# Nanobody design review: ribosomal protein uS17

An arginine in a loop, three residues from an aspartate, marks this site on the bacterial small ribosomal subunit protein uS17. Nearby, a largely hydrophobic strand leads into the C-terminal tail.

Target sequence: MAKRHRKELIGVVLSDKMNKSAVVQVSRLVQHPIYKKVMKEQKKYVAHDEKNAARMGDKVRIRETRPISKTKRWRIVQVLSGNA

Starting nanobody: EVQLVESGGGVVQPGGSLRLSCAASGFTLSSTPMYWYRQAAGIERELIASINIFGNTNYVDSVKGRFTISRDNSENTMYLQMNSLRAEDTGLYYCAKRRSRGSPVPVDDIERLYVWGQGTLVTVSS

Predicted starting complex, target first:
């Protein structure tokens, strides 16, 4: 079986100032099982962007990849929408 | 309909200056980041300058200090003032806007991420 089951996440680009890298914020809504309040959970990932295609505000898909460096284990694979 | 029309290209001697214009229609130019790209023969388009909605500009090293982006929001027009032109600046110059809607685009297909004008040719030769 080919290694095609890498984890993918969808997030918003927070920073495009780094060469070939972007900071992507992944958000999800979680409900506390006891209090029933909906809370927003956010995590930031540094993703490799070989062609500097991502711009701040873009909705992007990132895919888990073999480590590029200690901190870059993710790659941007698609721009899903720009910030209009 | 979103349209970008570049103008102001021409033939100029090394050390000379040109001012390129990018007239925008179908959207408000100041509401989105804008970009200048250029393309020399046989090479992929390269980003040379950008301006964000707040007016902050960025330039690649090869043009920094020689090229200046500005915009006139009343005319819905962006400009590229090019000074101290060199032979390596010869090419087709495009203004570009990020496409705001559409199907997902793979990041290796970067030209599909933008709306482009037709380009204006700049030739720097003696």

Binding has not been measured, so every structure and effect described here is a computed prediction. Numbering runs sequentially along each chain and follows no antibody scheme.

At the start, binder Arg98 in CDR3 lies against that arginine, target Arg55, and forms a salt bridge with target Asp58. Binder Val105 and Val107 pair backbone to backbone with the target strand at Val79 and Val77. Each step mutates the parent sequence, meaning the best binder so far, and is compared with it.

## CDR3 along the target strand

Step 1 puts phenylalanine in place of Val107, and predicted affinity is far lower. Besides its backbone hydrogen bond, the valine fits among target Ala53, Ile76, Val77 and Gln78. The mutant has no reliable pose, which suggests that this space cannot take an aromatic ring.

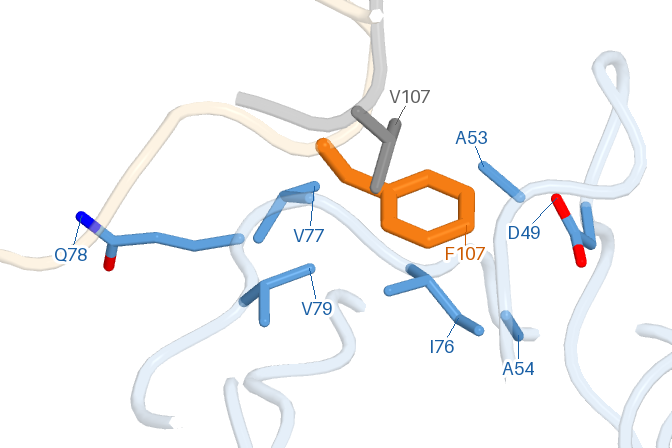
Phenylalanine (orange) in place of Val107 (gray), with target residues in blue, including Ala53, Ile76, Val77 and Gln78. These views use one predicted model apiece and draw its polar contacts as dashes; the discussion ignores those that don't recur across predictions.

With valine in place of Leu113, step 2 is predicted to bind worse. Leucine rests on target Val79, whereas the valine variant cannot be placed with confidence. A shorter side chain may fail to span the gap.

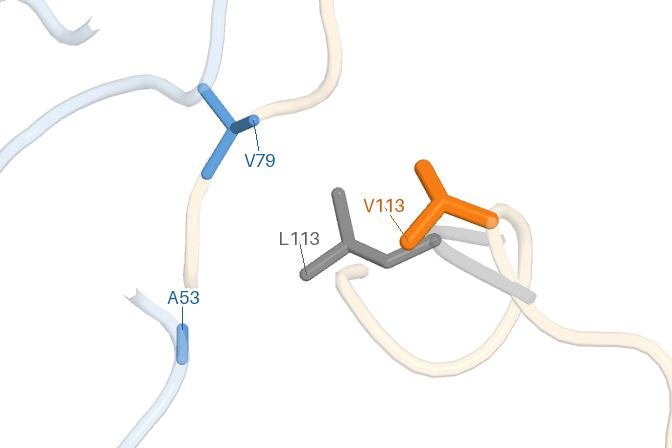
Valine in place of Leu113, beside target Ala53 and Val79.

## The CDR2 flank and the middle of CDR3

Step 3, aspartate in place of Asn58 in the binder's CDR2, is predicted to stabilize the complex. The asparagine has no steady partner, and the aspartate only grazes target Asp16 and Lys17, while binder Tyr114 loses a hydrogen bond to target Arg55. Attraction to Lys17 may help, though such faint contacts leave the cause uncertain. The mutation joins the parent sequence.

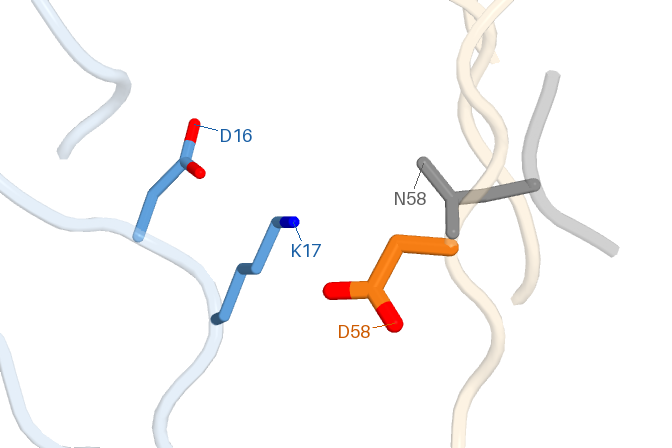
Aspartate in place of binder Asn58, near target Asp16 and Lys17.

Threonine in place of Ser103, in step 4, leaves predicted affinity about the same. Serine makes no lasting contact, and threonine merely brushes target Leu80, so its extra methyl group probably buries little surface. Serine stays.

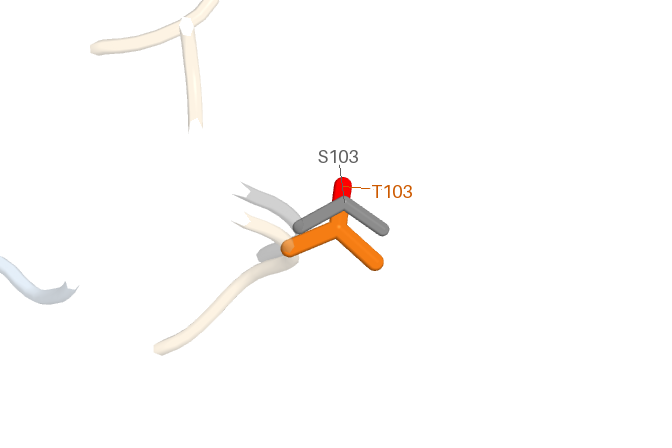
Threonine in place of Ser103, with no target residue close enough to draw.

## Around target Arg55 and the CDR2 flank

In step 5, histidine in place of Arg98 makes the modelled interaction much weaker. The arginine forms its salt bridge with target Asp58, hydrogen-bonds to the backbone of target Ala53 and lies against target Arg55 despite their like charges. Histidine offers a hydrogen bond to that aspartate and a contact with target Gly82. Being shorter and mostly neutral, it seems a poor substitute in the ion pair.

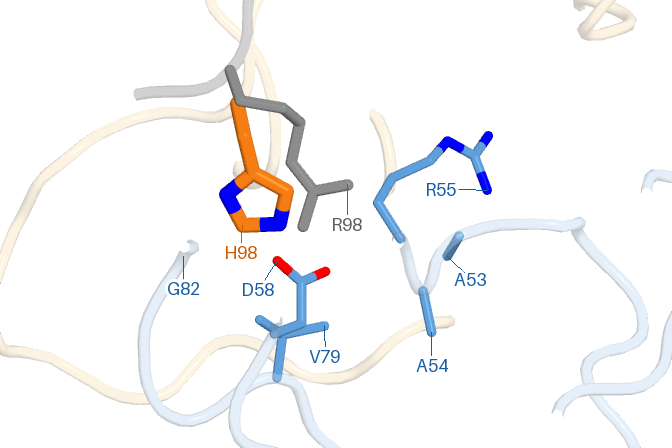
Histidine in place of Arg98, with target Ala53, Arg55, Asp58 and Gly82.

Step 6 puts leucine in place of Tyr35 in CDR1, and predicted affinity is lower. Both side chains touch target Arg55, so the difference may lie in the kind of contact: an aromatic ring can attract a guanidinium group in a way that leucine cannot.

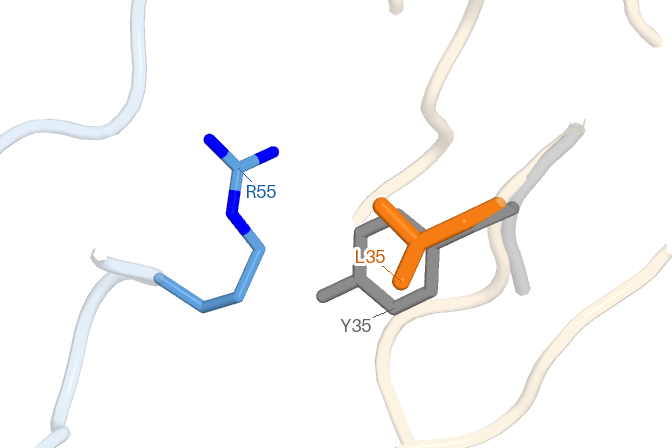
Leucine in place of Tyr35, next to target Arg55.

Step 7 combines isoleucine in place of Leu29 with asparagine in place of binder Asp58, and is predicted to destabilize the complex. Neither residue at position 29 engages the target. The return to asparagine removes the light contacts with target Asp16 and Lys17 and restores the bond from binder Tyr114 to target Arg55. The loss is consistent with undoing step 3, although Ile29 may contribute.

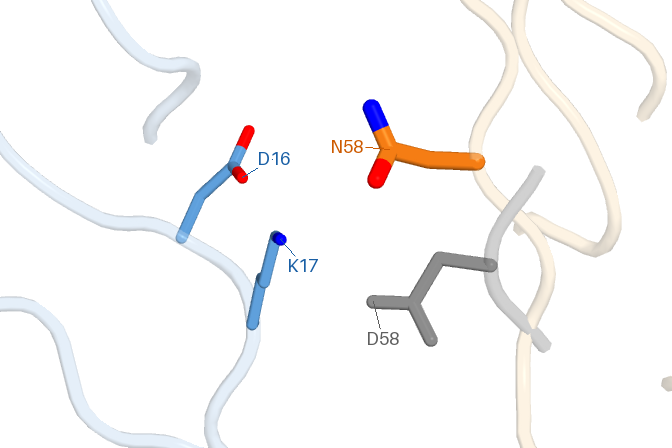
Asparagine in place of binder Asp58, near target Asp16 and Lys17.

With isoleucine in place of Tyr35 in step 8, the modelled interaction gets weaker. Position 35 loses its hold on target Arg55. Elsewhere, binder Asn52 gains a hydrogen bond to target Asp16, and the charge of binder Arg98 no longer sits close to target Arg55. These apparent benefits do not seem to repay the loss of tyrosine.

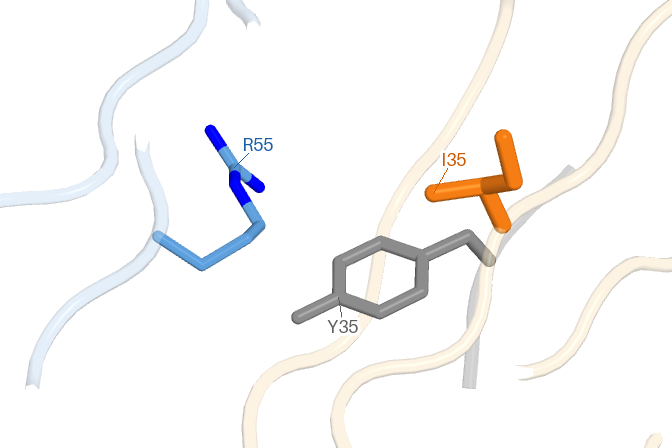
Isoleucine in place of Tyr35, shown with target Arg55.

Step 9, aspartate in place of Tyr114 in CDR3, is predicted to bind far worse. The tyrosine only skims target Arg55, while the aspartate forms a salt bridge with it. Binder Tyr37 also gains a hydrogen bond to that arginine, and binder Val60 meets target Met18. These gains do not explain the result; the cost of desolvating a charge, or lost aromatic support for CDR3, might.

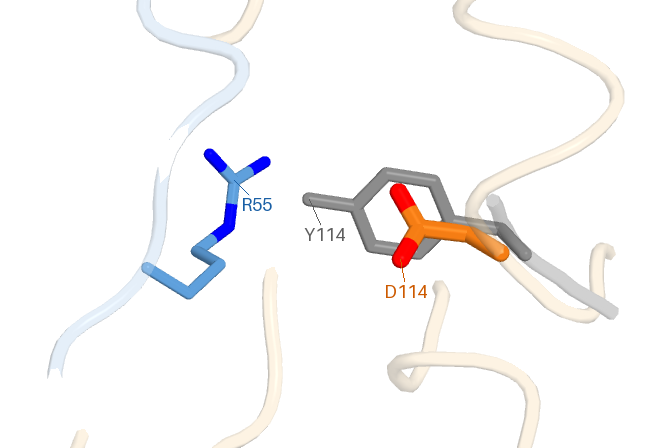
Aspartate in place of Tyr114, beside target Arg55.

Tryptophan in place of Tyr35 lowers predicted affinity in step 10. The larger ring still lies on target Arg55, and binder Val60 gains contact with target Met18. Aromatic character alone therefore seems insufficient, and tyrosine's size or hydroxyl may matter too. The parent sequence remains that of step 3.

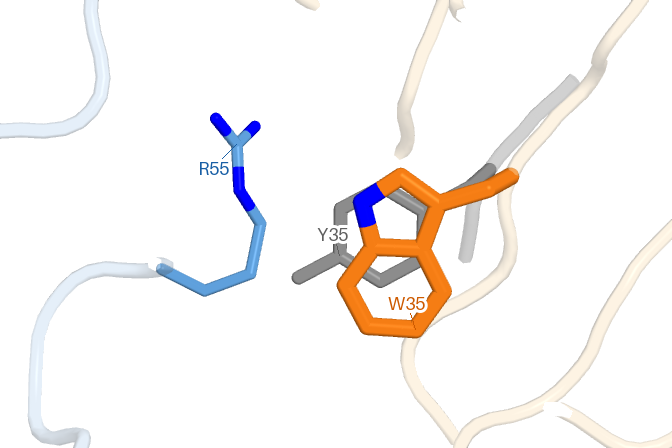
Tryptophan in place of Tyr35, next to target Arg55.

## The strand, the tail and the neighboring charges

Step 11 puts asparagine in place of Leu113 and is predicted to destabilize the complex severely. Leucine covers target Val79, but the asparagine variant yields no dependable pose. Together with step 2, this suggests a need for both reach and a nonpolar surface.

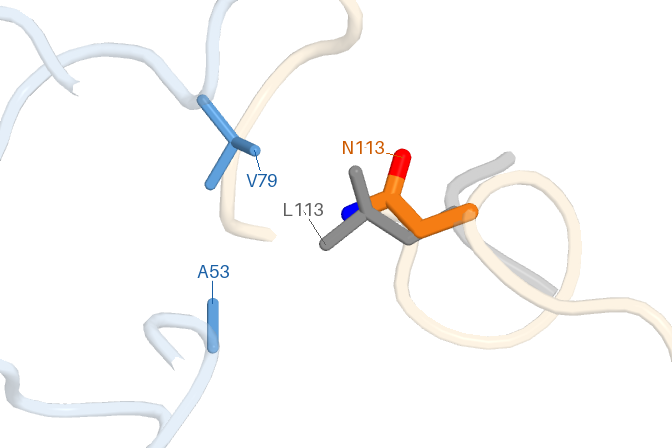
Asparagine in place of Leu113, with target Ala53 and Val79.

For methionine in place of Pro106, step 12, the modelled interaction is essentially unchanged. Proline lightly touches target Val77 and Gln78, and methionine settles more fully against Gln78. Covering a polar side chain may be worth little, and proline is retained.

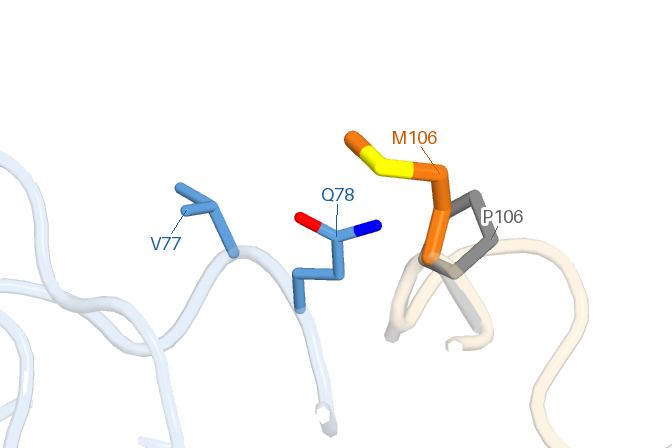
Methionine in place of Pro106, alongside target Val77 and Gln78.

Step 13 brings phenylalanine in place of Ser100 and methionine in place of Leu113, and predicted affinity is higher. Where serine just reaches target Ala84, the ring lies across target Leu80, Ser81 and Gly82. Methionine, long and nonpolar, preserves the contact with target Val79. Added burial could explain the gain, but neither mutation is tested alone, so neither can take the credit. Both enter the parent sequence.

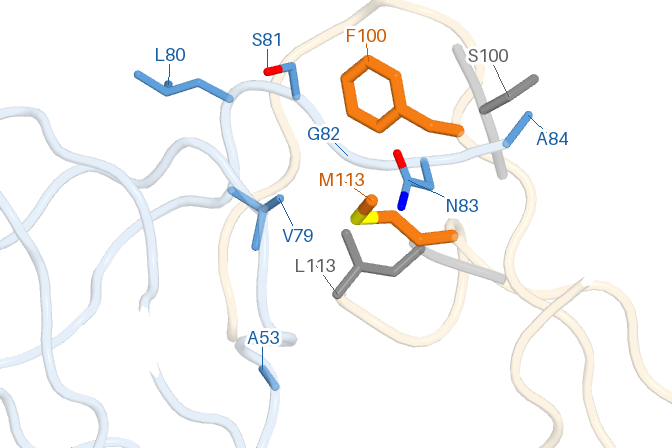
Phenylalanine in place of Ser100 and methionine in place of Leu113, with target Ala53 and Val79 through Ala84.

With tryptophan in place of Arg98, step 14 is predicted to bind much worse. The parent's contacts with target Ala53, Arg55 and Asp58 give way to an uncertain pose. A bulky neutral ring cannot form the salt bridge, which is a likely reason.

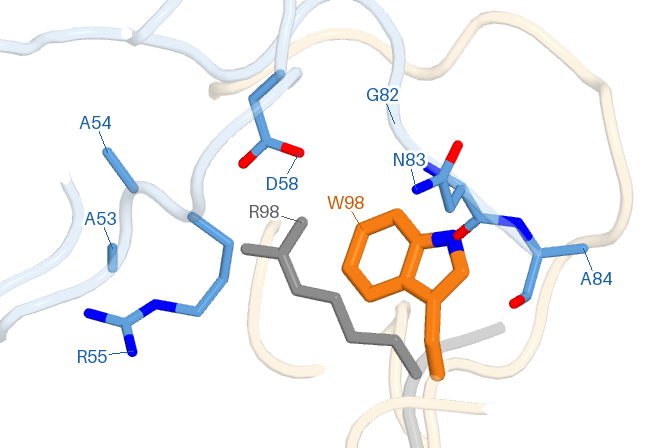
Tryptophan in place of Arg98, laid onto the parent's pose near target Ala53, Arg55 and Asp58.

Step 15 puts threonine in place of Ser103 in the current parent sequence, and predicted affinity hardly moves. This time serine grazes target Leu80 and threonine has no steady contact. The position appears peripheral, and serine is kept.

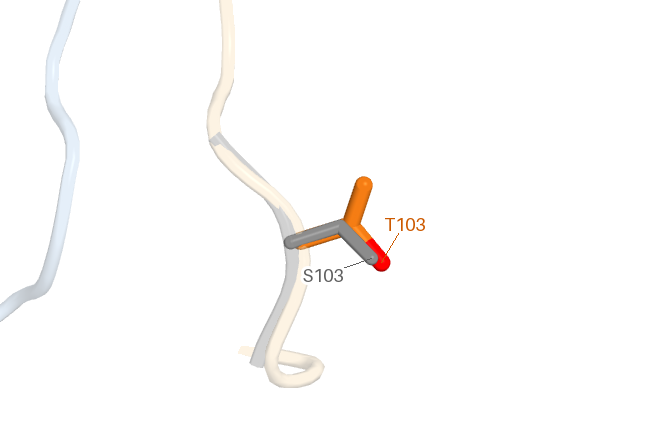
Threonine in place of Ser103, with no target residue within drawing distance.

Lysine in place of Tyr35 and aspartate in place of Arg98, together in step 16, make the modelled interaction far weaker. Both original residues lie on target Arg55, and neither replacement can be located reliably. In the parent's pose, lysine would face that positive charge and aspartate would approach the negative target Asp58. Repulsion is plausible at both positions, but their shares cannot be separated.

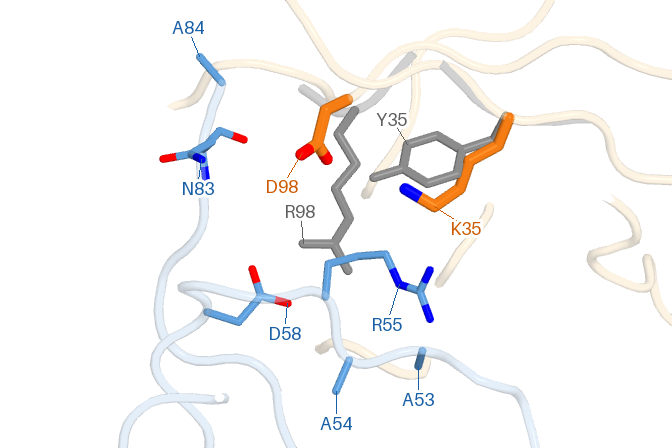
Aspartate in place of Arg98 and lysine in place of Tyr35, laid onto the parent's pose near target Arg55 and Asp58.

In step 17, histidine in place of Arg98 is predicted to destabilize the complex greatly. Unlike step 5, it leaves no trustworthy pose to compare with the arginine's. Binder Phe100 and Met113 apparently cannot make up for losing the charged partner of target Asp58.

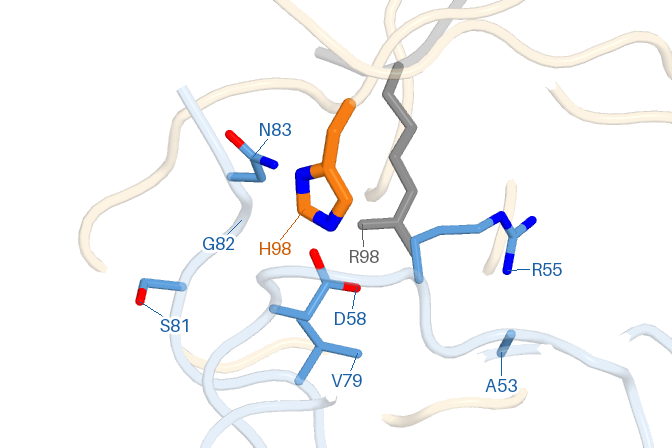
Histidine in place of Arg98, among target Ala53, Arg55, Asp58 and Gly82.

Step 18 puts isoleucine in place of Arg101, and the modelled interaction gets stronger. The arginine has no settled contact, whereas isoleucine nestles against target Val79, Ser81 and Gly82 and pairs its backbone with that of Gly82. Binder Met113 also reaches target Ala53, while binder Arg98 loses its bond to that alanine and binder Phe100 leaves target Ser81. A nonpolar side chain plausibly lets the loop close onto the end of the strand. The mutation is carried forward.

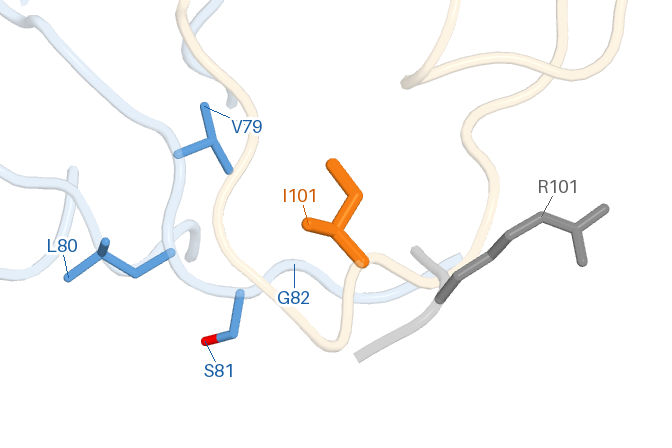
Isoleucine in place of Arg101, with the old binder laid onto the new pose beside target Val79 through Gly82.

With lysine in place of Gly102, step 19 is predicted to bind about as well as the parent sequence. Either residue only brushes target Leu80. Binder Arg98 regains its bond to target Ala53 and touches target Ala84, and binder Phe100 meets target Asn83, all without evident benefit. Glycine stays.

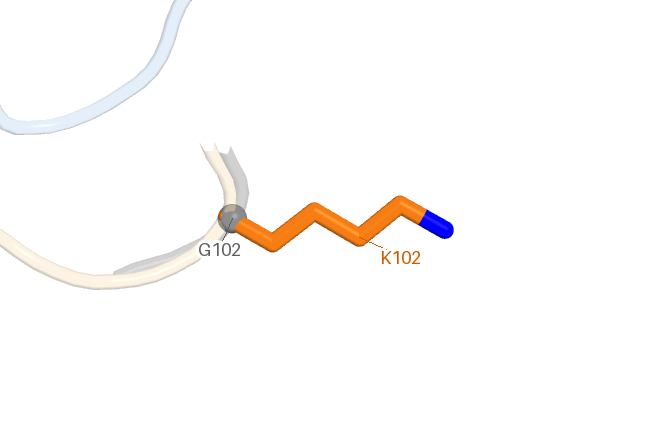
Lysine in place of Gly102, with no target residue near enough to show.

## The whole interface

The best design comes from step 18 and carries four mutations: Asp58, Phe100, Ile101 and Met113. Its predicted affinity is far higher than that of the starting nanobody, and its interface is modelled with confidence.

Final nanobody: EVQLVESGGGVVQPGGSLRLSCAASGFTLSSTPMYWYRQAAGIERELIASINIFGNTDYVDSVKGRFTISRDNSENTMYLQMNSLRAEDTGLYYCAKRRFIGSPVPVDDIERMYVWGQGTLVTVSS

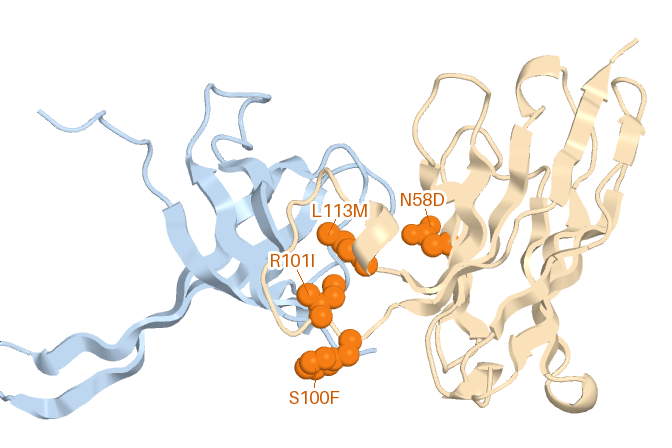
The final complex, with the target in pale blue, the binder in pale orange and the side chains that differ from the start as orange spheres.

CDR3 supplies most of the interface, pairing its backbone with target Val77, Val79 and Gly82. On the flank, binder Asp58 now hydrogen-bonds to the backbone of target Met18 and joins framework Leu47 and Val60 around that methionine. Binder Glu44 forms a salt bridge with target Lys51, which binder Asp108 and Ile110 also contact.

Along the strand, the predictions favor a binder that keeps this backbone pairing and surrounds it with nonpolar side chains of suitable size: compact valine at 107, isoleucine at 101, and leucine or methionine at 113. Phenylalanine at 100 is supported only together with Met113. Around target Arg55 and Asp58, they favor arginine at binder position 98 and tyrosine at 35 over every alternative tried, and in CDR2 they prefer aspartate to asparagine at 58. The mutations tried at binder positions 102, 103 and 106 make little difference.

The predictions argue against replacing binder Arg98, putting a large ring at 107, or using a short or polar residue at 113. They also disfavor trading binder Tyr114 for aspartate, even though it offers target Arg55 a salt bridge.